Design review of a minibinder against a DinB family protein

A leucine on a loop is the most distinctive residue of this site on the target, a DinB family protein. It lies among polar neighbours, next to a helix bearing arginines, a lysine and small alanines.

Target sequence: MVDVRKLIEYNEEVRHRYFDSLAKLPWEELTKNREASFHSLRNIFIHTLGAVVDHWLDFLRNEQLRTKREFDDYKTMEDIGKYMARVEARMRTYTASLTPEGLLKEYEVTNDLGEVVRVTAEDVLVHVFEEEVHHRGELIALLWQMEIEPPLMGWKYL

The starting minibinder, 63 residues long: QNYKDVDFSGMTEDQIVIYLFETLNGQEALDAFKKFNPDLSDLSDDELLEKFWDLVDEYFASQ

Here is the predicted structure of the unmutated complex.
């Protein structure tokens, strides 16, 4: 049985590899509209931190702490790195509090089909894991189109 | 406001906010931040949240 907390840790490890790779690019290349979801490399990365990780942490904890900063409010990779650090701290606080019973706690959520479904905290964390993998795929595709070899992303470099 | 019974002796208000953020949950930390900064009451909820995140970001930048 895969422990969802290990999946979250894997995402954090690879996220930092991608952060480091993006941080080597000129800011103009990070913000350029490449006709992708959310337009640019910068926006896809921020979207993942915000709409995926931060958002679902608010849901799981019944909080309204997700920043209202917009994409253009982030002016440097240092700004983005600070956001990444606190989202990761917030996730660590949440996962450190989880019990086996907490993982099985059920929530109701309206899915993308407009249906109300019952999900566990574990289901939400699997979704958080999976959604970031999808957005990483977008970054990978854009980097290849720019003729930049993306960072390695395999579990244990497989 | 619903702080757990934790001894905050010797901590500044900013240190209490960060402690709550790291150990309990961010909403309790935000509630403490609001309580400790009543002079910010004219700010919108969004502006206040961003001030709270400025504190948190400065702390983590200093680590």
């Amino acid at each position: 049985m895969v422990d969802v907390r290990k999946l979250i840790e894997y995402n954090e490890e690879v996220r930092h590899r991608y952060f480091d790779s993006l941080a080597k690019l000129p800011w103009e290349e990070l913000t350029k509209n490449r006709e992708a979801s959310f337009h640019s490399l910068r926006n896809i990365f921020i979207h993942t931190l915000g709409a995926v990780v931060d958002h679902w942490l608010d849901f799981l904890r019944n909080e309204q702490l997700r920043t209202k900063r917009e994409f253009d409010d982030y002016k440097t990779m240092e700004d983005i790195g600070k956001y990444m650090a606190r989202v990761e701290a917030r996730m660590r606080t949440y996962t450190a509090s989880l019990t086996p019973e907490g993982l099985l706690k059920e929530y109701e959520v309206t899915n993308d089909l407009g249906e109300v479904v019952r999900v566990t905290a574990e289901d939400v964390l699997v979704h958080v894991f999976e959604e970031e993998v999808h957005h990483r795929g977008e970054l990978i595709a854009l980097l290849w189109q720019m003729e930049i070899e993306p960072p390695l992303m395999g579990w244990k470099y497989l | 406001q619903n702080y757990k019974d934790v001894d905050f002796s010797g901590m500044t208000e900013d240190q209490i906010v960060i402690y709550l953020f790291e150990t309990l949950n961010g909403q309790e930390a935000l509630d403490a931040f609001k309580k400790f900064n009543p002079d910010l009451s004219d700010l919108s909820d969004d502006e206040l949240l961003e001030k709270f995140w400025d504190l948190v970001d400065e702390y983590f930048a200093s680590q």

Every structure and every effect on binding described here was computed rather than measured.

In the starting model, binder residues L30, L49 and W53 gathered around that leucine, L65, and W53 also hydrogen-bonded to its backbone. Elsewhere on the loop, binder G26 made a backbone hydrogen bond to target E63. Along the target helix, binder D57 formed a salt bridge with R86, and binder F21 lay against R90. Each trial applied its swaps to the best design so far.

Trial 1 swapped Q to E at position 15 and F to L at position 33, and computed binding went down. Neither binder residue, in helices 1 and 2 respectively, had kept steady contact with the target. The variant could not be placed reliably, and the contacts did not explain the loss.

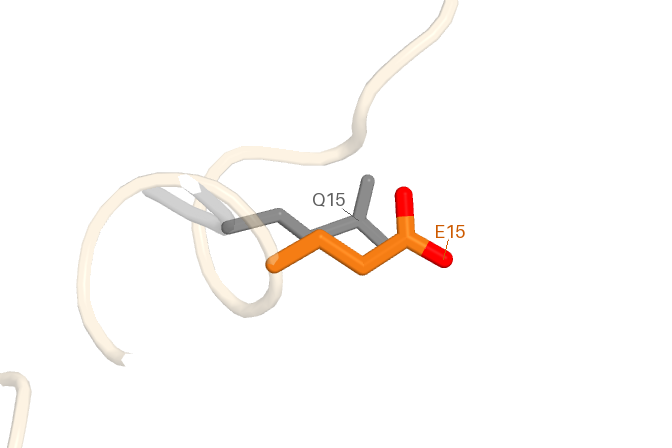
Q to E at position 15, with the old side chain gray and the new one orange; target residues, blue in close-ups, are too distant to appear. Only one of the repeated predictions is pictured each time, with dashes for its possible hydrogen bonds; the description keeps to bonds found in a majority of the models.

Trial 2 combined L to D at position 40 with L to Q at position 49, and it ranked worse. Binder L40 sat in a loop without lasting target contact, whereas L49 in helix 3 had rested on target L65. No dependable pose emerged. A polar amide may have suited that leucine poorly, although either swap could have been responsible.

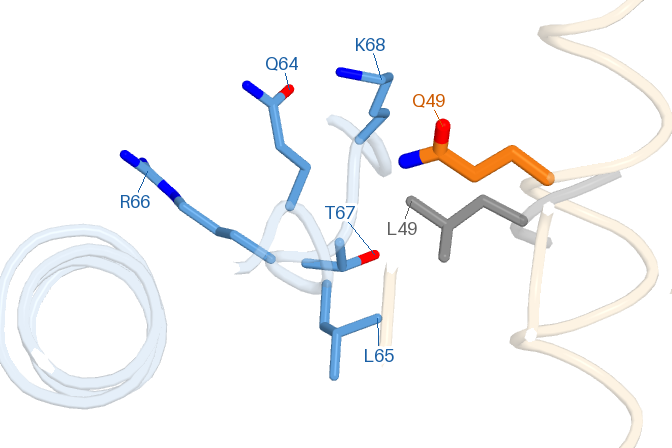
L to Q at position 49, beside target residues Q64 through K68.

In trial 3, D to K at position 46 and F to L at position 60 improved the modelled interface, and both were carried forward. In binder helix 3, F60 had only grazed target A89, while L60 settled against target A85. Binder D46 had leaned on target K68, but K46 found no steady partner.

Nearby, binder L49 gained contact with target T67, and binder W53 with target R90. Binder F21 lost its contact with R90, and binder E50 its hydrogen bonds to target T67 and K68. Leucine may have fitted the shallow alanine surface better than a bulky ring, but the two swaps were never separated.

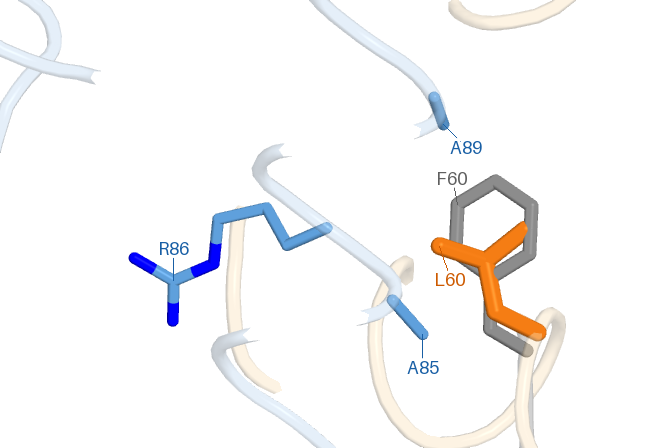
F to L at position 60, with target A85, R86 and A89.

Trial 4 made E to A at position 50 and L to I at position 60. Predicted affinity was far lower. Binder E50 had only brushed target T67, while binder L60 had sat against target A85, and the variant had no reliable placement. Isoleucine branches close to the backbone and might have fitted less well, though losing the glutamate could also have mattered.

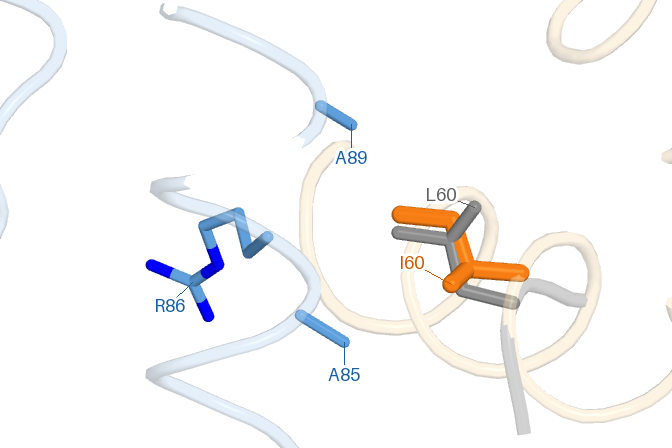
L to I at position 60, near target A85, R86 and A89.

With N to H at position 25 and W to L at position 53, trial 5 ranked far worse. Binder N25, in a loop, had scarcely reached target R61 and E63. Binder W53 had spanned target L65, R86 and R90 while hydrogen-bonding to the L65 backbone. Leucine has neither the broad ring nor its NH donor, which plausibly contributed to the lack of a convincing pose.

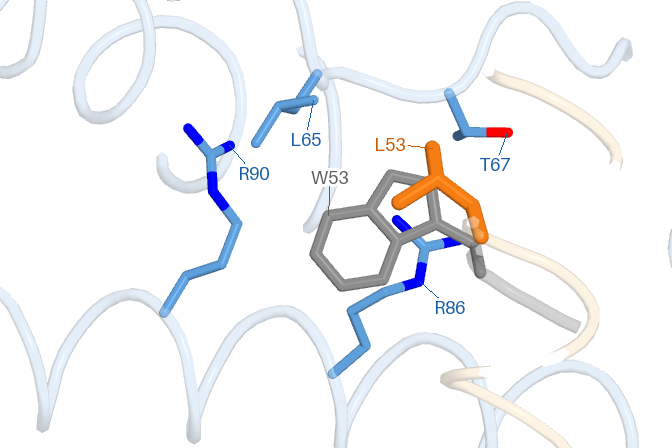
W to L at position 53, among target L65, T67, R86 and R90.

Trial 6 paired Q to D at position 27 with L to F at position 49, and the modelled interface deteriorated sharply. Binder Q27, in helix 2, had touched target E63 and made a backbone hydrogen bond to it, and binder L49 had covered target L65 and T67. The variant's placement was uncertain. Aspartate may have repelled E63, or phenylalanine may have crowded the loop.

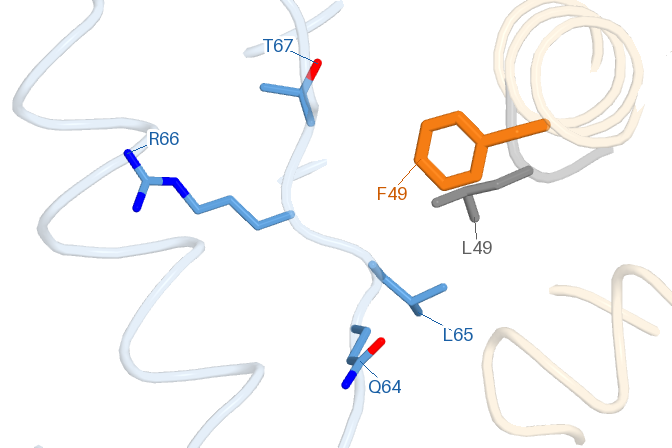
L to F at position 49, alongside target residues Q64 through T67.

Trial 7 introduced L to F at position 30 and E to K at position 50, and predicted affinity was lower. Binder F30 lay against target L65, as the leucine had, while binder K50 lacked even the glutamate's faint contact with target T67. These small differences did not clearly explain the result, though a positive charge might have been unwelcome beside target R66 and K68.

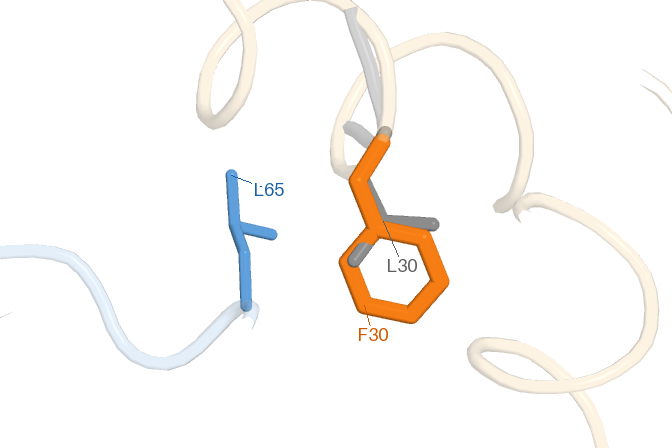
L to F at position 30, next to target L65.

After D to N at position 57 and L to A at position 60 in trial 8, computed binding went down steeply. Binder D57 had formed the salt bridge to target R86, and binder L60 had met target A85. No trustworthy pose remained. Asparagine removes the charge and alanine shortens the nonpolar reach, so both could have loosened helix 3 from the target.

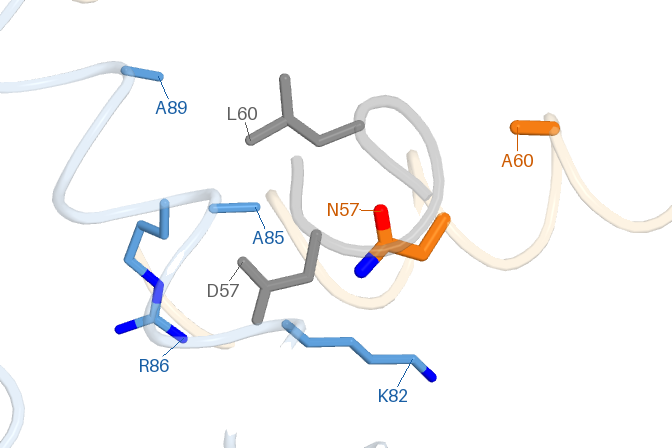
D to N at position 57 and L to A at position 60, laid onto the earlier pose with target K82, A85, R86 and A89.

Trial 9, L to Y at position 48 with L to Q at position 49, ranked much worse. Binder L48 had made no regular target contact, but its neighbour L49 had lain across target L65 and T67. As in trial 2, a variant carrying Q49 could not be placed with confidence, suggesting a preference for a nonpolar side chain there.

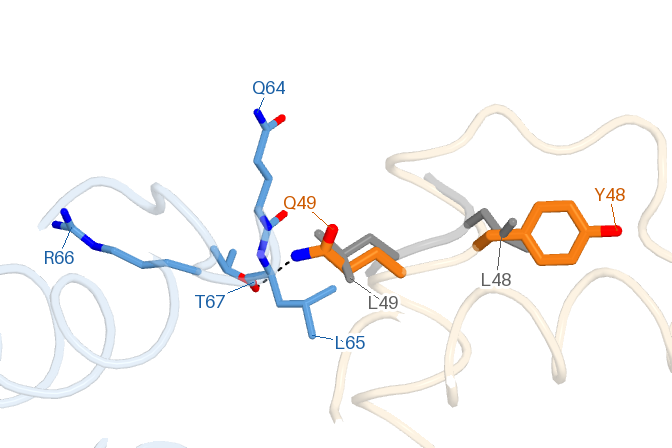
L to Q at position 49 and L to Y at position 48, with target residues Q64 through T67.

Trial 10 swapped N to D at position 2 and L to E at position 60, and the modelled interface deteriorated greatly. Binder N2, in the opening loop, had no steady target partner, whereas binder L60 had rested on target A85. The new pose was unreliable. An alanine surface offers a carboxylate nothing to pair with, which may account for the loss.

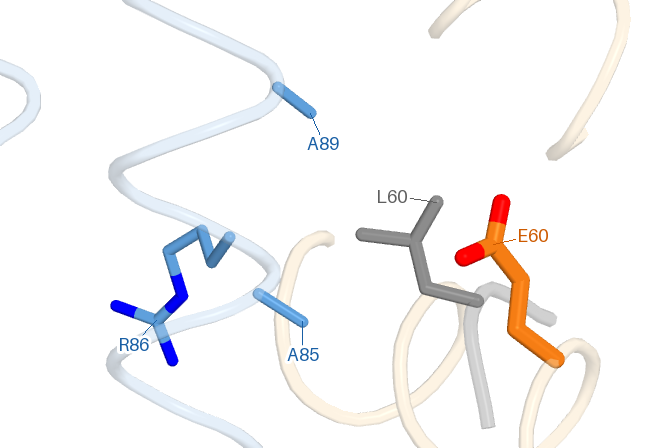
L to E at position 60, overlaid on the earlier pose beside target A85, R86 and A89.

In trial 11, E to V at position 50 and D to N at position 57 gave much lower predicted affinity. Binder E50 had made only glancing contact with target T67, while binder D57 had paired with target R86. The variant found no clear placement. Neutralizing D57 was again a plausible cause, although valine is also a poor helix former.

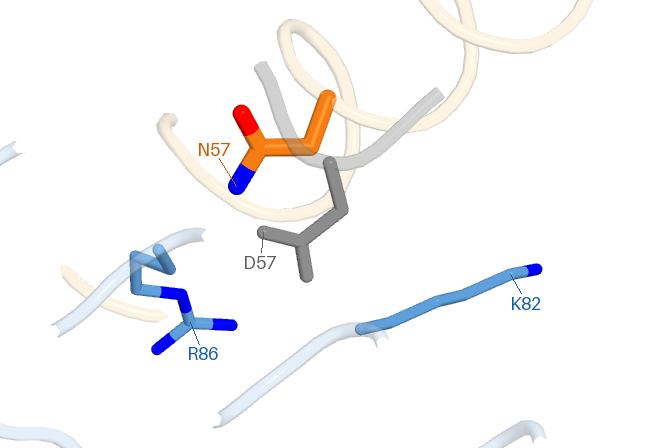
D to N at position 57, set on the earlier pose with target K82 and R86.

Trial 12 made V to A at position 17 and F to L at position 36. Computed binding went up, and both swaps were kept. Neither position, in binder helices 1 and 2, touched the target steadily before or after, but binder A61 gained contact with target K82. The smaller side chains may have adjusted how the binder's helices sat together.

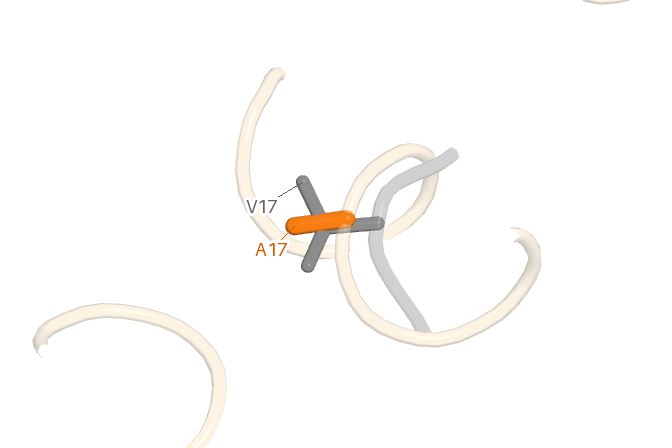
V to A at position 17, with no target residue near enough to draw.

Trial 13 brought I to F at position 18 and F to L at position 33, and it ranked better, becoming the best design so far. These positions in helices 1 and 2 also lacked steady target contact in either form. Relative to the preceding model, binder F21, W53 and L60 gained contacts with target R90, L65 and A89 respectively. Target K82 lost a salt bridge to binder E58 and its contact with binder A61.

Repacking within the binder may have presented its nonpolar face more favorably. L33 had also appeared in trial 1, which ranked worse, so the accompanying changes seemed to matter.

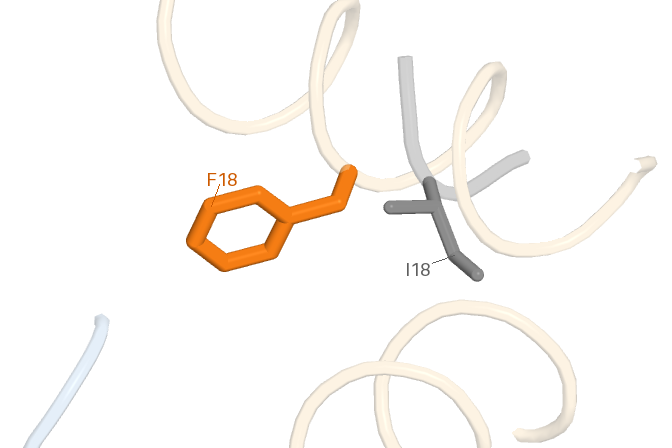
I to F at position 18, with no target residue within drawing range.

Trial 14 swapped N to H at position 25 and G to P at position 26, and computed binding went far down. Binder N25 had rested against target E63, but H25 only skimmed target R61 and E63. At the start of binder helix 2, P26 touched target R61, E63 and L65 but lacked the glycine's backbone hydrogen bond to E63. Proline has no backbone NH, and its added contacts may not have compensated.

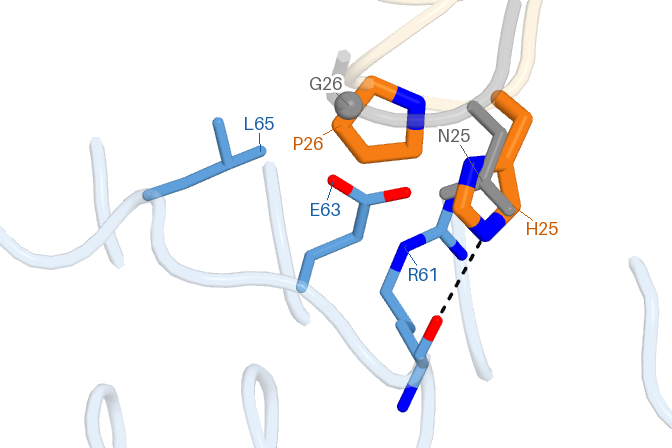
G to P at position 26 and N to H at position 25, with target R61, E63 and L65.

With F to L at position 21 and L to G at position 49, trial 15 had far lower predicted affinity. Binder F21, in helix 1, had covered target A89 and R90, and binder L49 had covered target L65 and T67. No credible pose was found. Both swaps removed nonpolar surface, and glycine may also have destabilized helix 3.

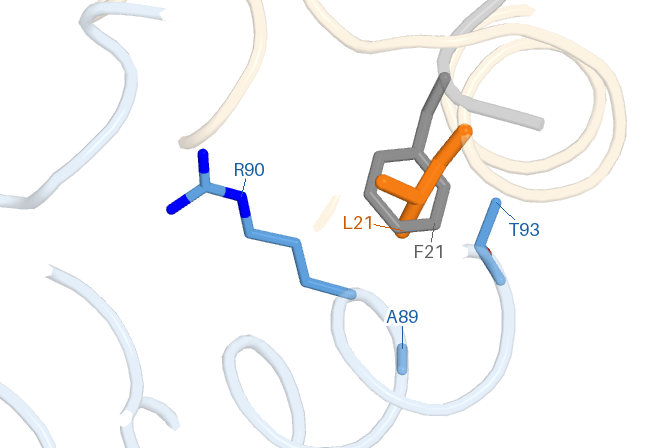
F to L at position 21, facing target A89, R90 and T93.

Trial 16 combined F to V at position 21 with D to W at position 57, and the modelled interface deteriorated severely. Binder F21 had lain on target A89 and R90, and binder D57 had bridged to target R86. The variant's pose was uncertain. Valine probably offered too little reach, and tryptophan could not supply the negative charge.

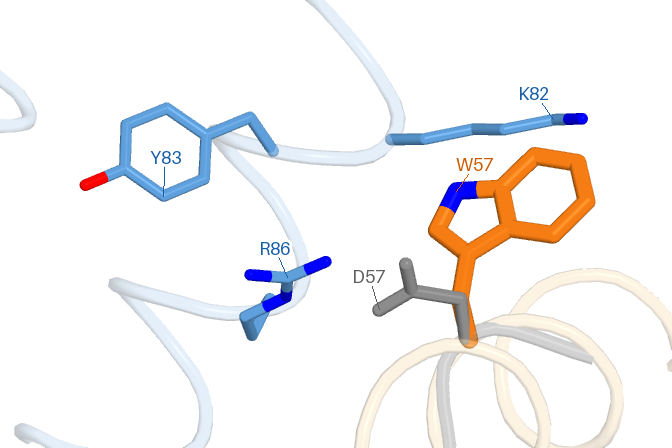
D to W at position 57, superimposed on the earlier pose near target K82, Y83 and R86.

Trial 17 joined N to H at position 25 with L to Q at position 49 and ranked far worse. Where binder N25 had touched target E63, H25 lay against target R61 and hydrogen-bonded to it. Binder Q49 kept the leucine's contact with target L65 but not with T67. Reduced coverage of the loop may have outweighed the new bond, though neither swap was tested alone.

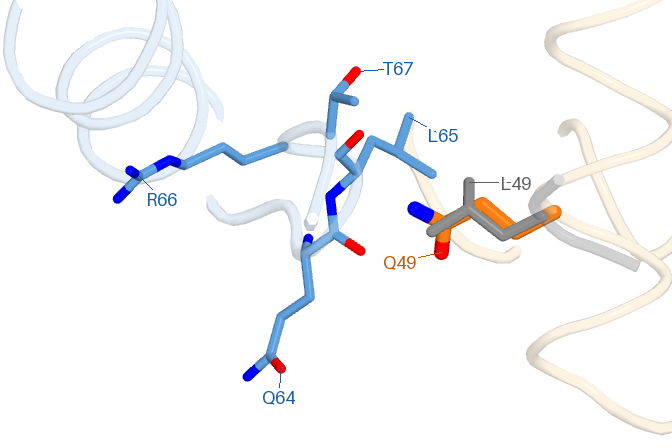
L to Q at position 49, shown with target Q64, L65, R66 and T67.

In trial 18, M to F at position 11 and L to Y at position 60 sent computed binding sharply down. Binder M11, in a loop, had no persistent target contact, while binder L60 had sat on target A89. The variant could not be positioned reliably. Tyrosine may have been too bulky, consistent with the gain in trial 3, when a ring was removed here.

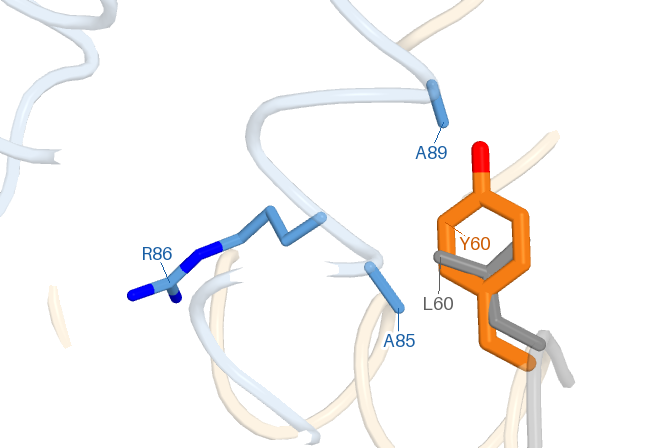
L to Y at position 60, opposite target A85, R86 and A89.

Trial 19 made G to Y at position 26 and D to Q at position 57, and predicted affinity was much lower. Binder G26 had hydrogen-bonded through its backbone to target E63, and binder D57 had paired with target R86. No dependable placement resulted. Tyrosine may have blocked the close approach to the loop, while neutral glutamine could not form the salt bridge.

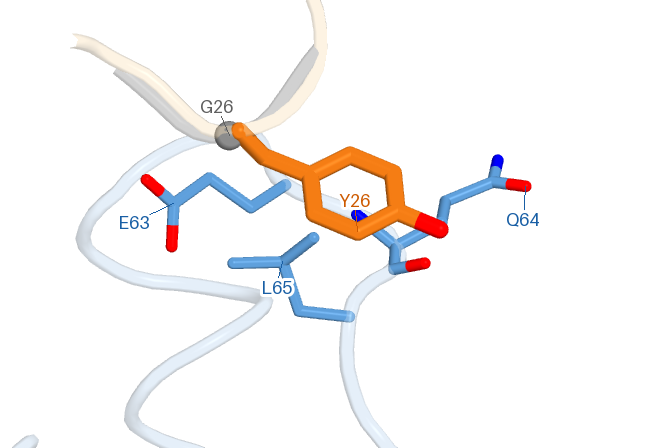
G to Y at position 26, laid onto the earlier pose with target E63, Q64 and L65.

The best design overall came from trial 13. It carried A17, F18, L33, L36, K46 and L60, ranked far better than the start, and had a confidently predicted interface.

Final sequence: QNYKDVDFSGMTEDQIAFYLFETLNGQEALDALKKLNPDLSDLSDKELLEKFWDLVDEYLASQ

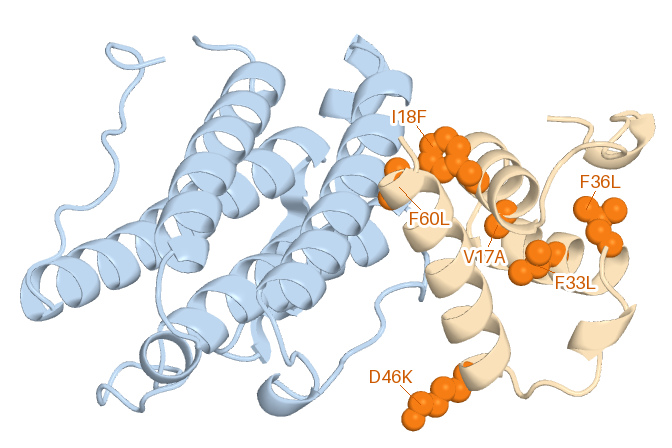
The final complex, with the target pale blue, the binder pale orange and the side chains that differ from the start as orange spheres.

The predictions favored a binder that gripped the target's L65 loop and the neighbouring helix together. In binder helix 3, that meant leucine at 49 over target L65 and T67, and tryptophan at 53 spanning target L65, R86 and R90 while hydrogen-bonding to the L65 backbone. It also meant a negatively charged aspartate at 57 for target R86, and leucine at 60 against target A89. On the flanks, the favored binder residues were phenylalanine at 21 for target A89 and R90, and asparagine at 25 and glycine at 26 for a close approach to target E63.

Variants ranked worse when they removed the charge at binder position 57, shrank the rings at 21 or 53, put histidine at 25, or put proline or tyrosine at 26. The same held for the polar, tiny and aromatic replacements at 49 and 60, and even isoleucine at 60. Because swaps always came in pairs, these preferences remained inferences. Overall, the predictions favored preserving those contact residues and seeking further gains through nonpolar swaps away from the interface in helices 1 and 2.